Student: The target is small ribosomal subunit protein bS20, with this sequence: MANTKSALKRVQISERNRLRNKAYKSAVRTLIKKCLVAVSAYGANPSPEGLESAQQALSEAYSKIDKAVKRNVLHRNNGARKKAGLAKALQKVSQAS

The starting binder is this nanobody, numbered sequentially along its chain: QVQLQESGGGLVQPGGSLRLSCAASGFTIRDSTLSWVRQAPGEGREWVSGIILKFGITDYADSVKGRFTIARDNVKNTLYLLMDSLKSDDTAVYYCAKNDFTFPDDDIDEFDSWGQGTQVTVSS

The predicted pose of the binder on its target:
Amino acid sequence: MANTKSALKRVQISERNRLRNKAYKSAVRTLIKKCLVAVSAYGANPSPEGLESAQQALSEAYSKIDKAVKRNVLHRNNGARKKAGLAKALQKVSQAS
Amino acid sequence: QVQLQESGGGLVQPGGSLRLSCAASGFTIRDSTLSWVRQAPGEGREWVSGIILKFGITDYADSVKGRFTIARDNVKNTLYLLMDSLKSDDTAVYYCAKNDFTFPDDDIDEFDSWGQGTQVTVSS
């Protein structure tokens, strides 16, 4: 019965870890969406306040992506691609000049 | 009432080319990301390529980069996958899939709409 009790505990720990990783991915996706919404709003109605809001959302998404990579929830290359994509989105609505 | 319908699959020789189409309706383009996902027999689904429609930002899986091109026609609400230098490994059912406003991502559990799929077979 000790082996059965230990096996049950290992299953419970594994499920808890899976749910934590899923929650981390969900939080990253949420912050990416919020960033893209803010970038889109800035592009539609440019203003210094809108730019600052988009830059703040970008910084928050970057931070969460970096934490997810550190925790091995996202592969390093996946994280880098997401960050580069967010920066590219802001660049596209800002345009040089 | 999101509707996604793939077409353009078929039998092609290795090294050949094929263009897949996904007719899309029932959603706001600027609020969507579209992707191509494929499934070989007996395998899991594999994300292939995607595009954030509002920004035209594209991404590709490493296995197809340089050979496949995702493109769109906003007038026809049609997504394309232009496939060049096809290999037997590319044999699969290809699905068009939609996500909310986010990046294309290999986490396919987050897609909210799927087409029926179109078969691509690469054999000599």

Every structure and binding outcome here is a computed prediction, not a measurement.

The first mutant changes the binder's serine 32 to tyrosine, at a CDR1 position with no steady contact with the target. What happens?

Tutor: Predicted binding is essentially unchanged. Tyrosine finds no lasting partner either, which probably explains it, although the binder's Lys54 stops packing against target Ser40. The starting design stays.

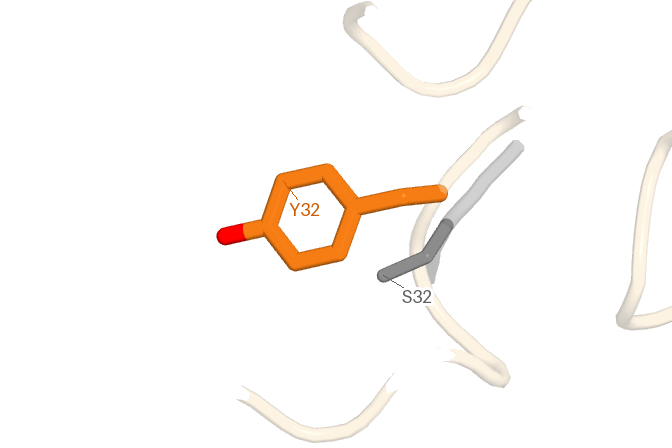
Serine 32 to tyrosine, with the old side chain gray and the new one orange; target residues, blue in other close-ups, are too distant to be drawn. Here and below, any dashes link polar atoms that lie close in one sampled model; a bond that most other predictions lack is treated as absent in the text.

Student: What about lysine 54 to isoleucine with glutamate 110 to aspartate? In CDR2, Lys54 hydrogen-bonds to and rests against target Ser40, while Glu110 in CDR3 lies against target Arg29.

Tutor: The mutant ranks about level with the start, so neither substitution is kept. Ile54 only grazes Ser40, while Asp110 stays against Arg29 and adds a salt bridge. The loss and gain may cancel.

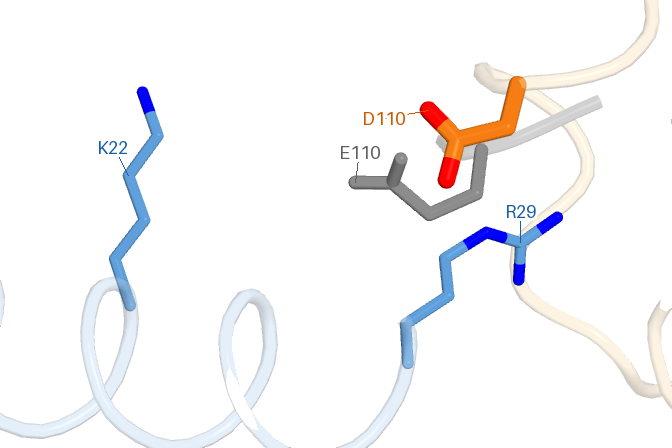
Glutamate 110 to aspartate, with target Lys22 and Arg29.

Student: Next come phenylalanine 55 to aspartate and asparagine 99 to aspartate. Phe55 in CDR2 covers target Leu36, Val39, Ala89 and Val93 and makes a backbone hydrogen bond with Lys92. Asn99 in CDR3 just brushes target Arg29.

Tutor: Predicted affinity falls sharply, and the model cannot place the binder reliably. Putting a charge on that hydrophobic patch is the likely cause, though the substitution at 99 may contribute.

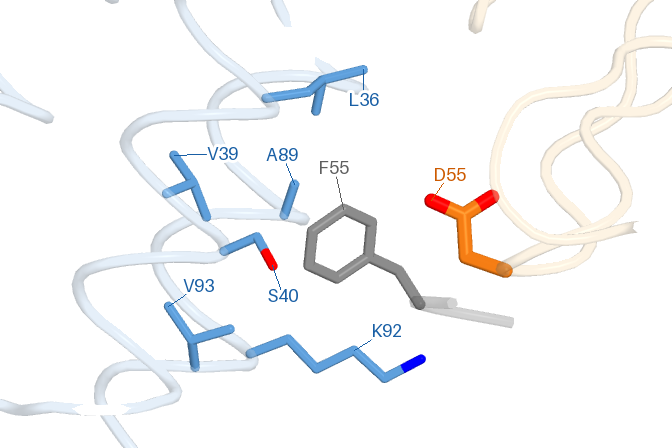
Phenylalanine 55 to aspartate, with target Leu36, Val39, Ser40, Ala89, Lys92 and Val93.

Student: And phenylalanine 101 to valine? This CDR3 ring sits against target Leu36, Val37 and Ser40.

Tutor: Predicted binding holds about steady, and the starting design stays. Valine gives up those contacts and only skims target Arg29 and Ile32, so the ring appears dispensable.

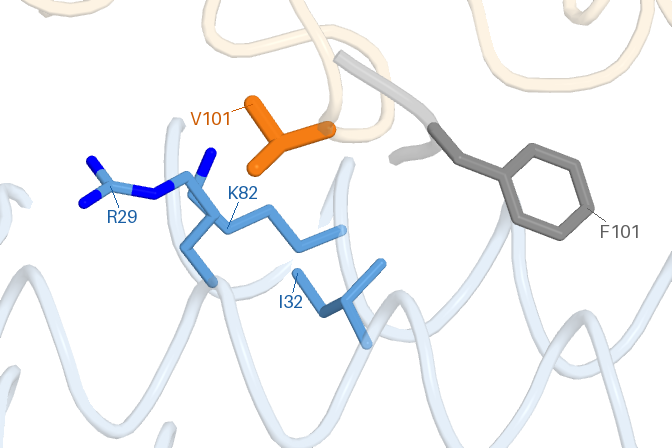
Phenylalanine 101 to valine, with the old binder laid onto the new pose, beside target Arg29, Ile32 and Lys82.

Student: How about isoleucine 57 to tyrosine with asparagine 99 to tyrosine? Ile57 in CDR2 contacts target Lys88, Ala89 and Lys92, while Asn99 hardly reaches Arg29.

Tutor: This one ranks lower than the start. No dependable arrangement of the complex emerges. Either ring might be too bulky, but their effects cannot be separated.

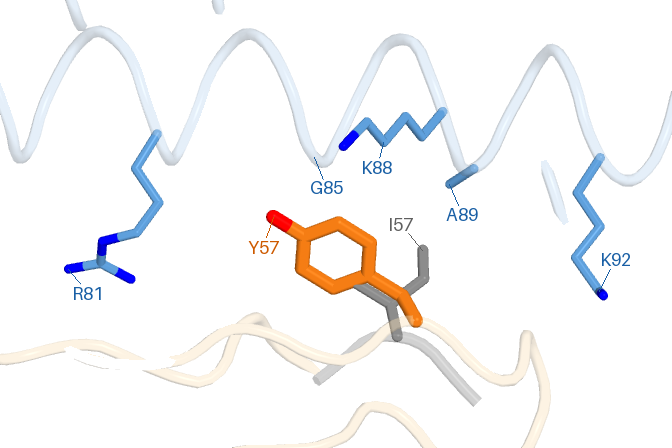
Isoleucine 57 to tyrosine, with target Arg81, Gly85, Lys88, Ala89 and Lys92.

Student: Isoleucine 52 to arginine replaces a CDR2 residue that lightly touches target Leu36. What follows?

Tutor: By the model, the mutant is less likely to bind, and its placement is uncertain. A long, positive side chain may be unwelcome beside a leucine on such a basic target.

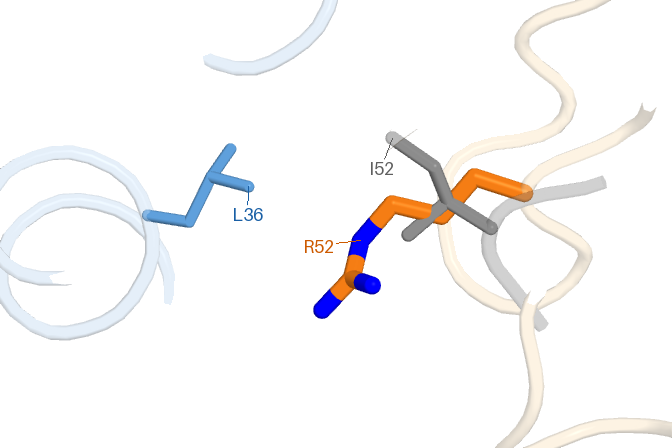
Isoleucine 52 to arginine, with target Leu36.

Student: What does phenylalanine 103 to tyrosine do? The CDR3 ring lies against target Ile32, Lys82, Gly85 and Leu86.

Tutor: Predicted affinity rises, making this the best design so far. Tyr103 rests on target Arg81, Lys82 and Gly85 and hydrogen-bonds to the backbone of Arg81. The binder's Ile52 also settles against Leu36. The hydroxyl seems to suit this partly polar stretch of helix while preserving ring packing.

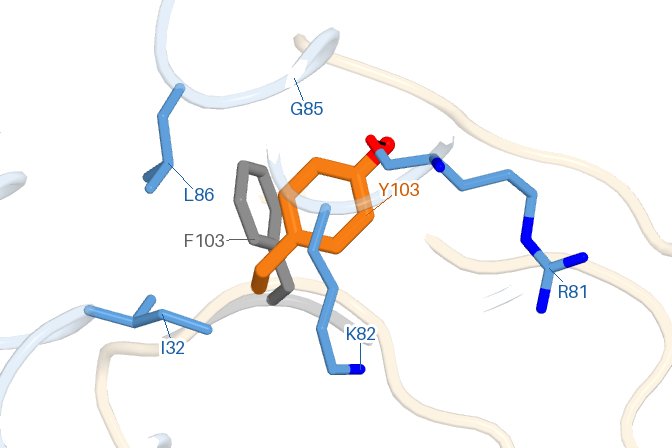
Phenylalanine 103 to tyrosine, with target Ile32, Arg81, Lys82, Gly85 and Leu86.

Student: With Tyr103 carried forward, what about aspartate 59 to proline? Asp59 in CDR2 forms a salt bridge with target Arg81.

Tutor: Predicted binding is weaker. Proline makes only marginal contact with Arg81. Losing the charge pair may be responsible, and proline could also strain the backbone.

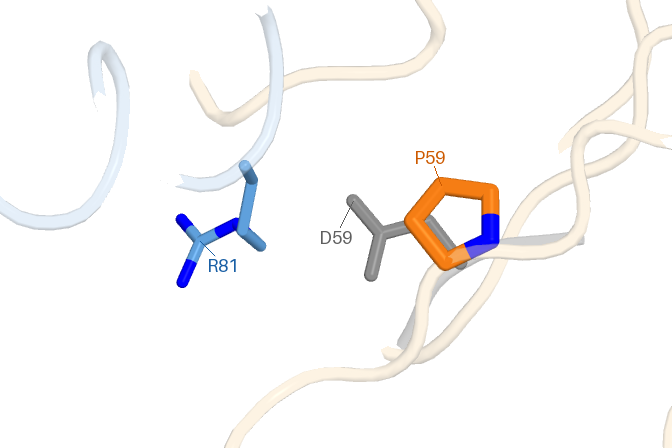
Aspartate 59 to proline, with target Arg81.

Student: And tyrosine 103 to asparagine, replacing the residue that meets target Arg81, Lys82 and Gly85?

Tutor: It ranks below the best design so far. Asn103 contacts only target Ile32, the hydrogen bond to Arg81 disappears, and the binder's Ile52 loses its packing with Leu36. A small polar group apparently cannot stand in for the ring.

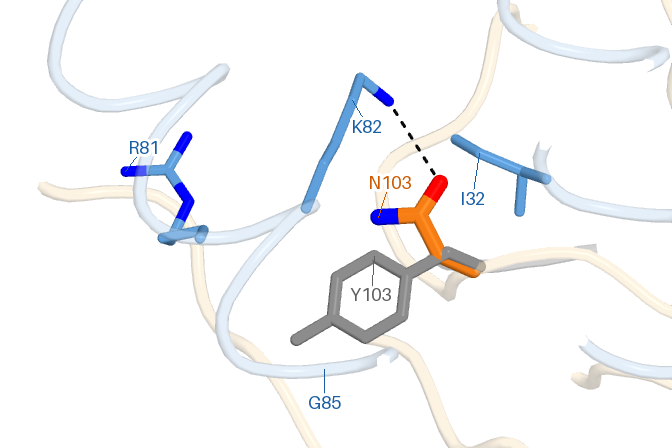
Tyrosine 103 to asparagine, with target Ile32, Arg81, Lys82 and Gly85.

Student: Another mutant pairs phenylalanine 55 to tyrosine with isoleucine 57 to valine. Here Phe55 covers target Leu36, Val39, Ser40, Ala89 and Val93 and keeps its backbone bond with Lys92. Ile57 meets Lys88 and Ala89.

Tutor: Predicted binding is greatly reduced, with no trustworthy placement of the binder. The hydrophobic patch may not tolerate a hydroxyl, or valine may leave a gap; either could be responsible.

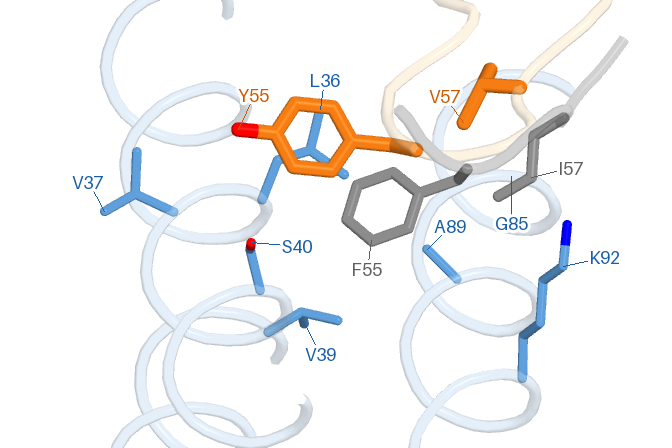
Phenylalanine 55 to tyrosine and isoleucine 57 to valine, with target residues including Leu36, Val39, Ala89 and Lys92.

Student: What of lysine 54 to arginine with phenylalanine 101 to methionine? Lys54 touches and hydrogen-bonds to target Ser40, and Phe101 leans on Leu36 and Val37.

Tutor: Predicted binding is stronger, and both join Tyr103 in the best design so far. Arg54 keeps the hydrogen bond, and Met101 meets the same residues as the ring did. These contacts do not explain the gain, and neither substitution can be credited alone.

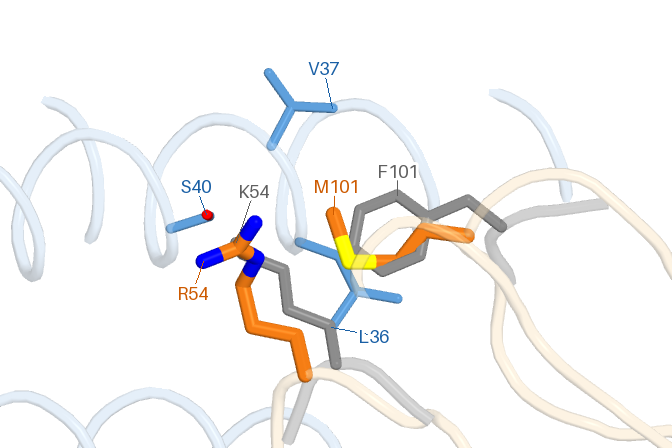
Phenylalanine 101 to methionine and lysine 54 to arginine, with target Leu36, Val37 and Ser40.

Student: Then glutamate 110 to glycine? In this design, Glu110 both lies against target Arg29 and forms a salt bridge with it.

Tutor: The mutant ranks higher, so Gly110 is carried forward too. Glycine scarcely contacts Arg29, but the binder's Asp107 pairs with that arginine in the resulting complex. Perhaps removing the side chain gives CDR3 room or flexibility to settle.

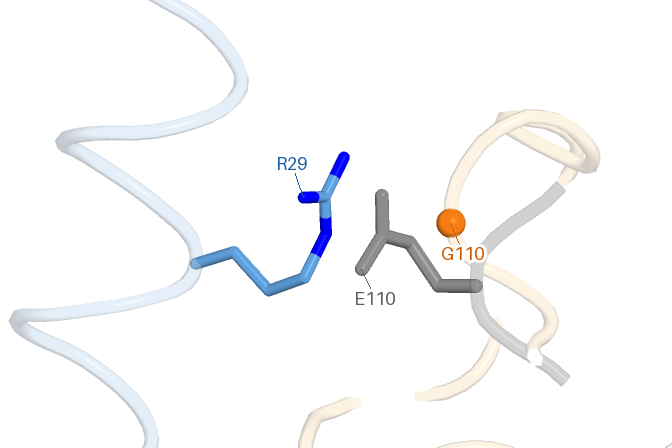
Glutamate 110 to glycine, with target Arg29.

Student: How do glycine 56 to glutamine and aspartate 100 to tyrosine fare together? Gly56 in CDR2 grazes target Lys92, and Asp100 in CDR3 has a salt bridge with target Lys33.

Tutor: Predicted affinity falls. Gln56 still only grazes Lys92, and Tyr100 lies against Lys33 without pairing charges. The binder's Asp106 gains a salt bridge with Arg29, but Ile57 loses its packing with target Lys92, as does Tyr103 with Gly85. The missing charge at 100 is a plausible cause, though Gln56 may share the blame.

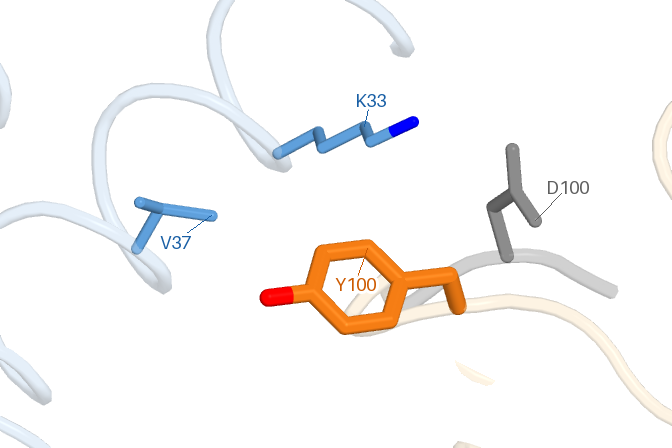
Aspartate 100 to tyrosine, with target Lys33 and Val37.

Student: What about glycine 110 to arginine, where the glycine hardly reaches target Arg29?

Tutor: Predicted binding is reduced. Arg110 presses against Arg29, bringing positive charges together, and repulsion probably contributes. The binder's Ile57 also trades target Lys92 for Gly85, which Tyr103 stops covering.

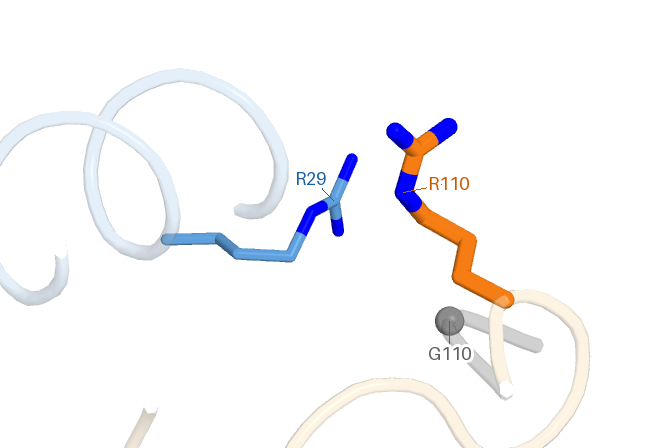
Glycine 110 to arginine, with target Arg29.

Student: And aspartate 59 to serine with glycine 110 to valine? At this stage Asp59 only brushes target Arg81, as Gly110 does Arg29.

Tutor: This mutant ranks far lower. Ser59 has no stable contact, Val110 rests against Arg29, and the binder's Ile57 comes off target Lys92. Valine may restrict the loop and serine removes a negative charge, but the contacts hardly account for so large a drop.

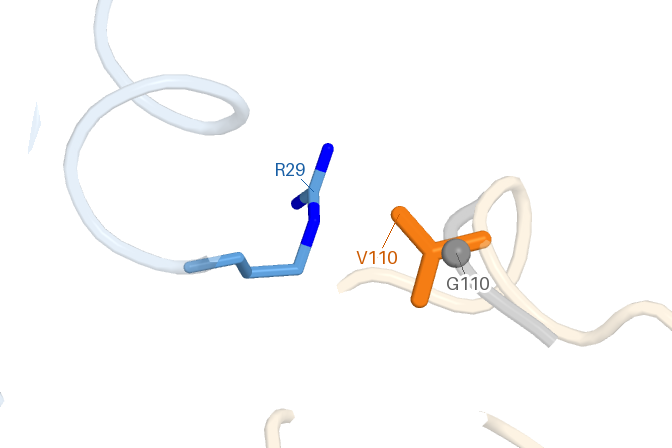
Glycine 110 to valine, with target Arg29.

Student: Tyrosine 103 to phenylalanine restores the original ring. Tyr103 now sits against target Ile32, Arg81, Lys82 and Gly85, without its earlier hydrogen bond. What is the result?

Tutor: Predicted binding is much weaker. Phe103 contacts target Leu86 instead of Arg81, and the binder's Ile52 no longer packs against Leu36. The hydroxyl may therefore matter through how it seats the ring, beyond any particular hydrogen bond.

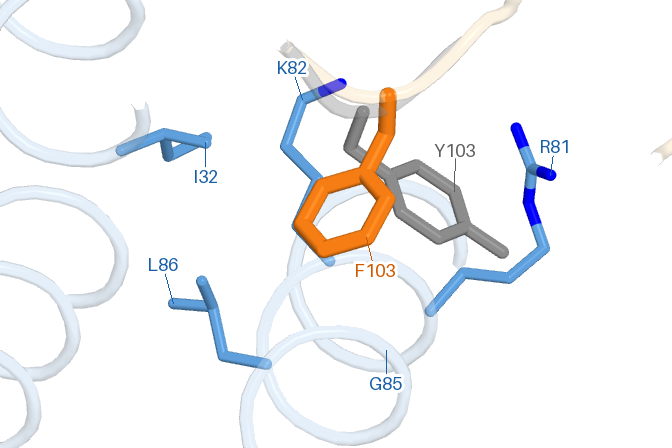
Tyrosine 103 to phenylalanine, with target Ile32, Arg81, Lys82, Gly85 and Leu86.

Student: What about tyrosine 103 to lysine with aspartate 107 to glycine? Tyr103 touches target Ile32, Arg81, Lys82 and Gly85, and Asp107 in CDR3 makes a salt bridge with Arg29.

Tutor: The model finds this mutant far less likely to bind. It docks differently, with Lys103 making a backbone hydrogen bond with target Arg18 and Gly107 skimming Lys22. Losing both ring and salt bridge while adding positive charge probably undermines the previous arrangement.

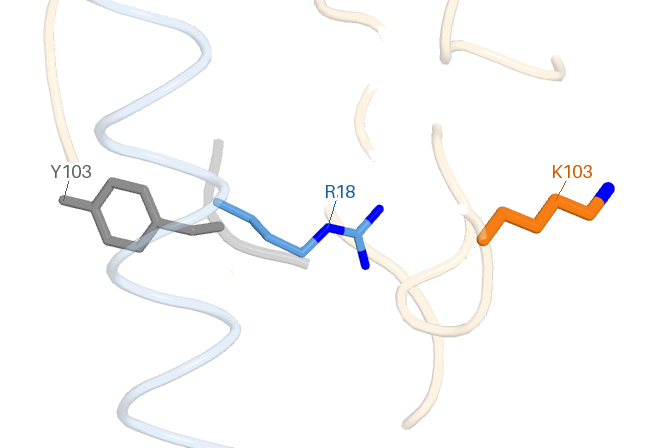
Tyrosine 103 to lysine, with the old binder laid onto the new pose, beside target Arg18.

Student: And aspartate 105 to asparagine? Asp105 in CDR3 forms a salt bridge with target Lys82.

Tutor: Predicted affinity falls. Asn105 makes only glancing contact with target Asn78, Arg81 and Lys82, and the binder's Asp107 loses its bridge to Arg29. Since asparagine is nearly the same size as aspartate, the charge is probably what matters.

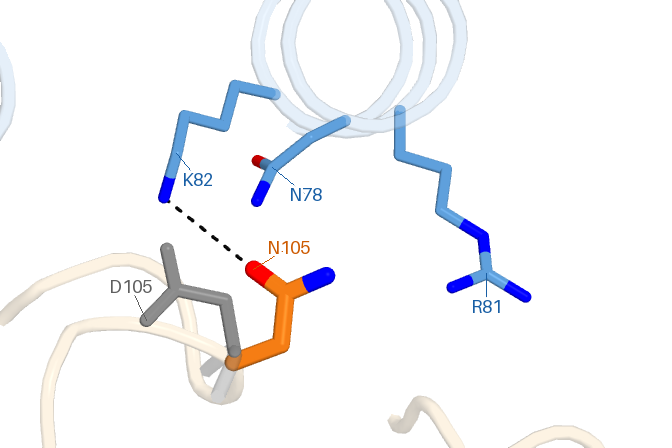
Aspartate 105 to asparagine, with target Asn78, Arg81 and Lys82.

Student: Which design is best overall?

Tutor: The one combining lysine 54 to arginine, phenylalanine 101 to methionine, phenylalanine 103 to tyrosine and glutamate 110 to glycine. It ranks far above the start, and its interface is predicted with confidence. Its sequence is: QVQLQESGGGLVQPGGSLRLSCAASGFTIRDSTLSWVRQAPGEGREWVSGIILRFGITDYADSVKGRFTIARDNVKNTLYLLMDSLKSDDTAVYYCAKNDMTYPDDDIDGFDSWGQGTQVTVSS

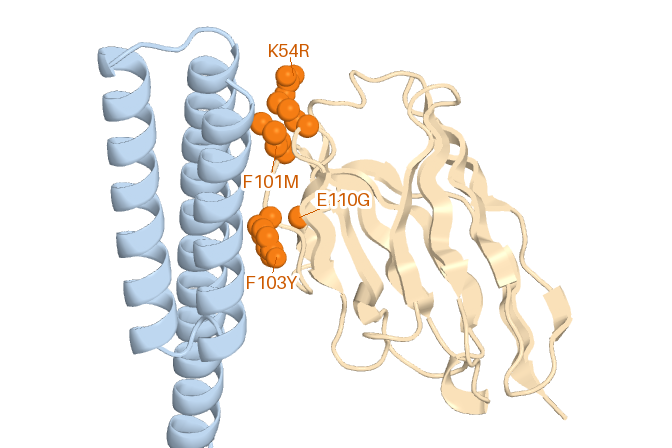
The whole final complex, with the target pale blue, the binder pale orange and side chains that differ from the start as orange spheres.

Student: So what does this target want from a binder?

Tutor: The predictions favor hydrophobic packing against its helices, bordered by acidic side chains. In CDR2, that means Phe55 on the patch around target Leu36, Val39, Ala89 and Val93, supported by Ile52 and Ile57. In CDR3, they favor tyrosine at 103, beside target Arg81, Lys82 and Gly85, over phenylalanine or asparagine. The binder's Arg54, bonded to Ser40, and Met101, against Leu36 and Val37, are favored as a pair, though both positions tolerate other residues.

Around these, the binder's Asp100, Asp105, Asp107 and framework Asp62 pair with target Lys33, Lys82, Arg29 and Arg81, respectively. Not every salt bridge is worth keeping, since glycine outranks glutamate at 110.

The predictions disfavor arginine at 52 or 110, proline at 59 and removing the charge at 105. They also suggest avoiding polar groups at 55, size changes at 57 and loss of the acids at 100 and 107, though that evidence comes only from paired substitutions.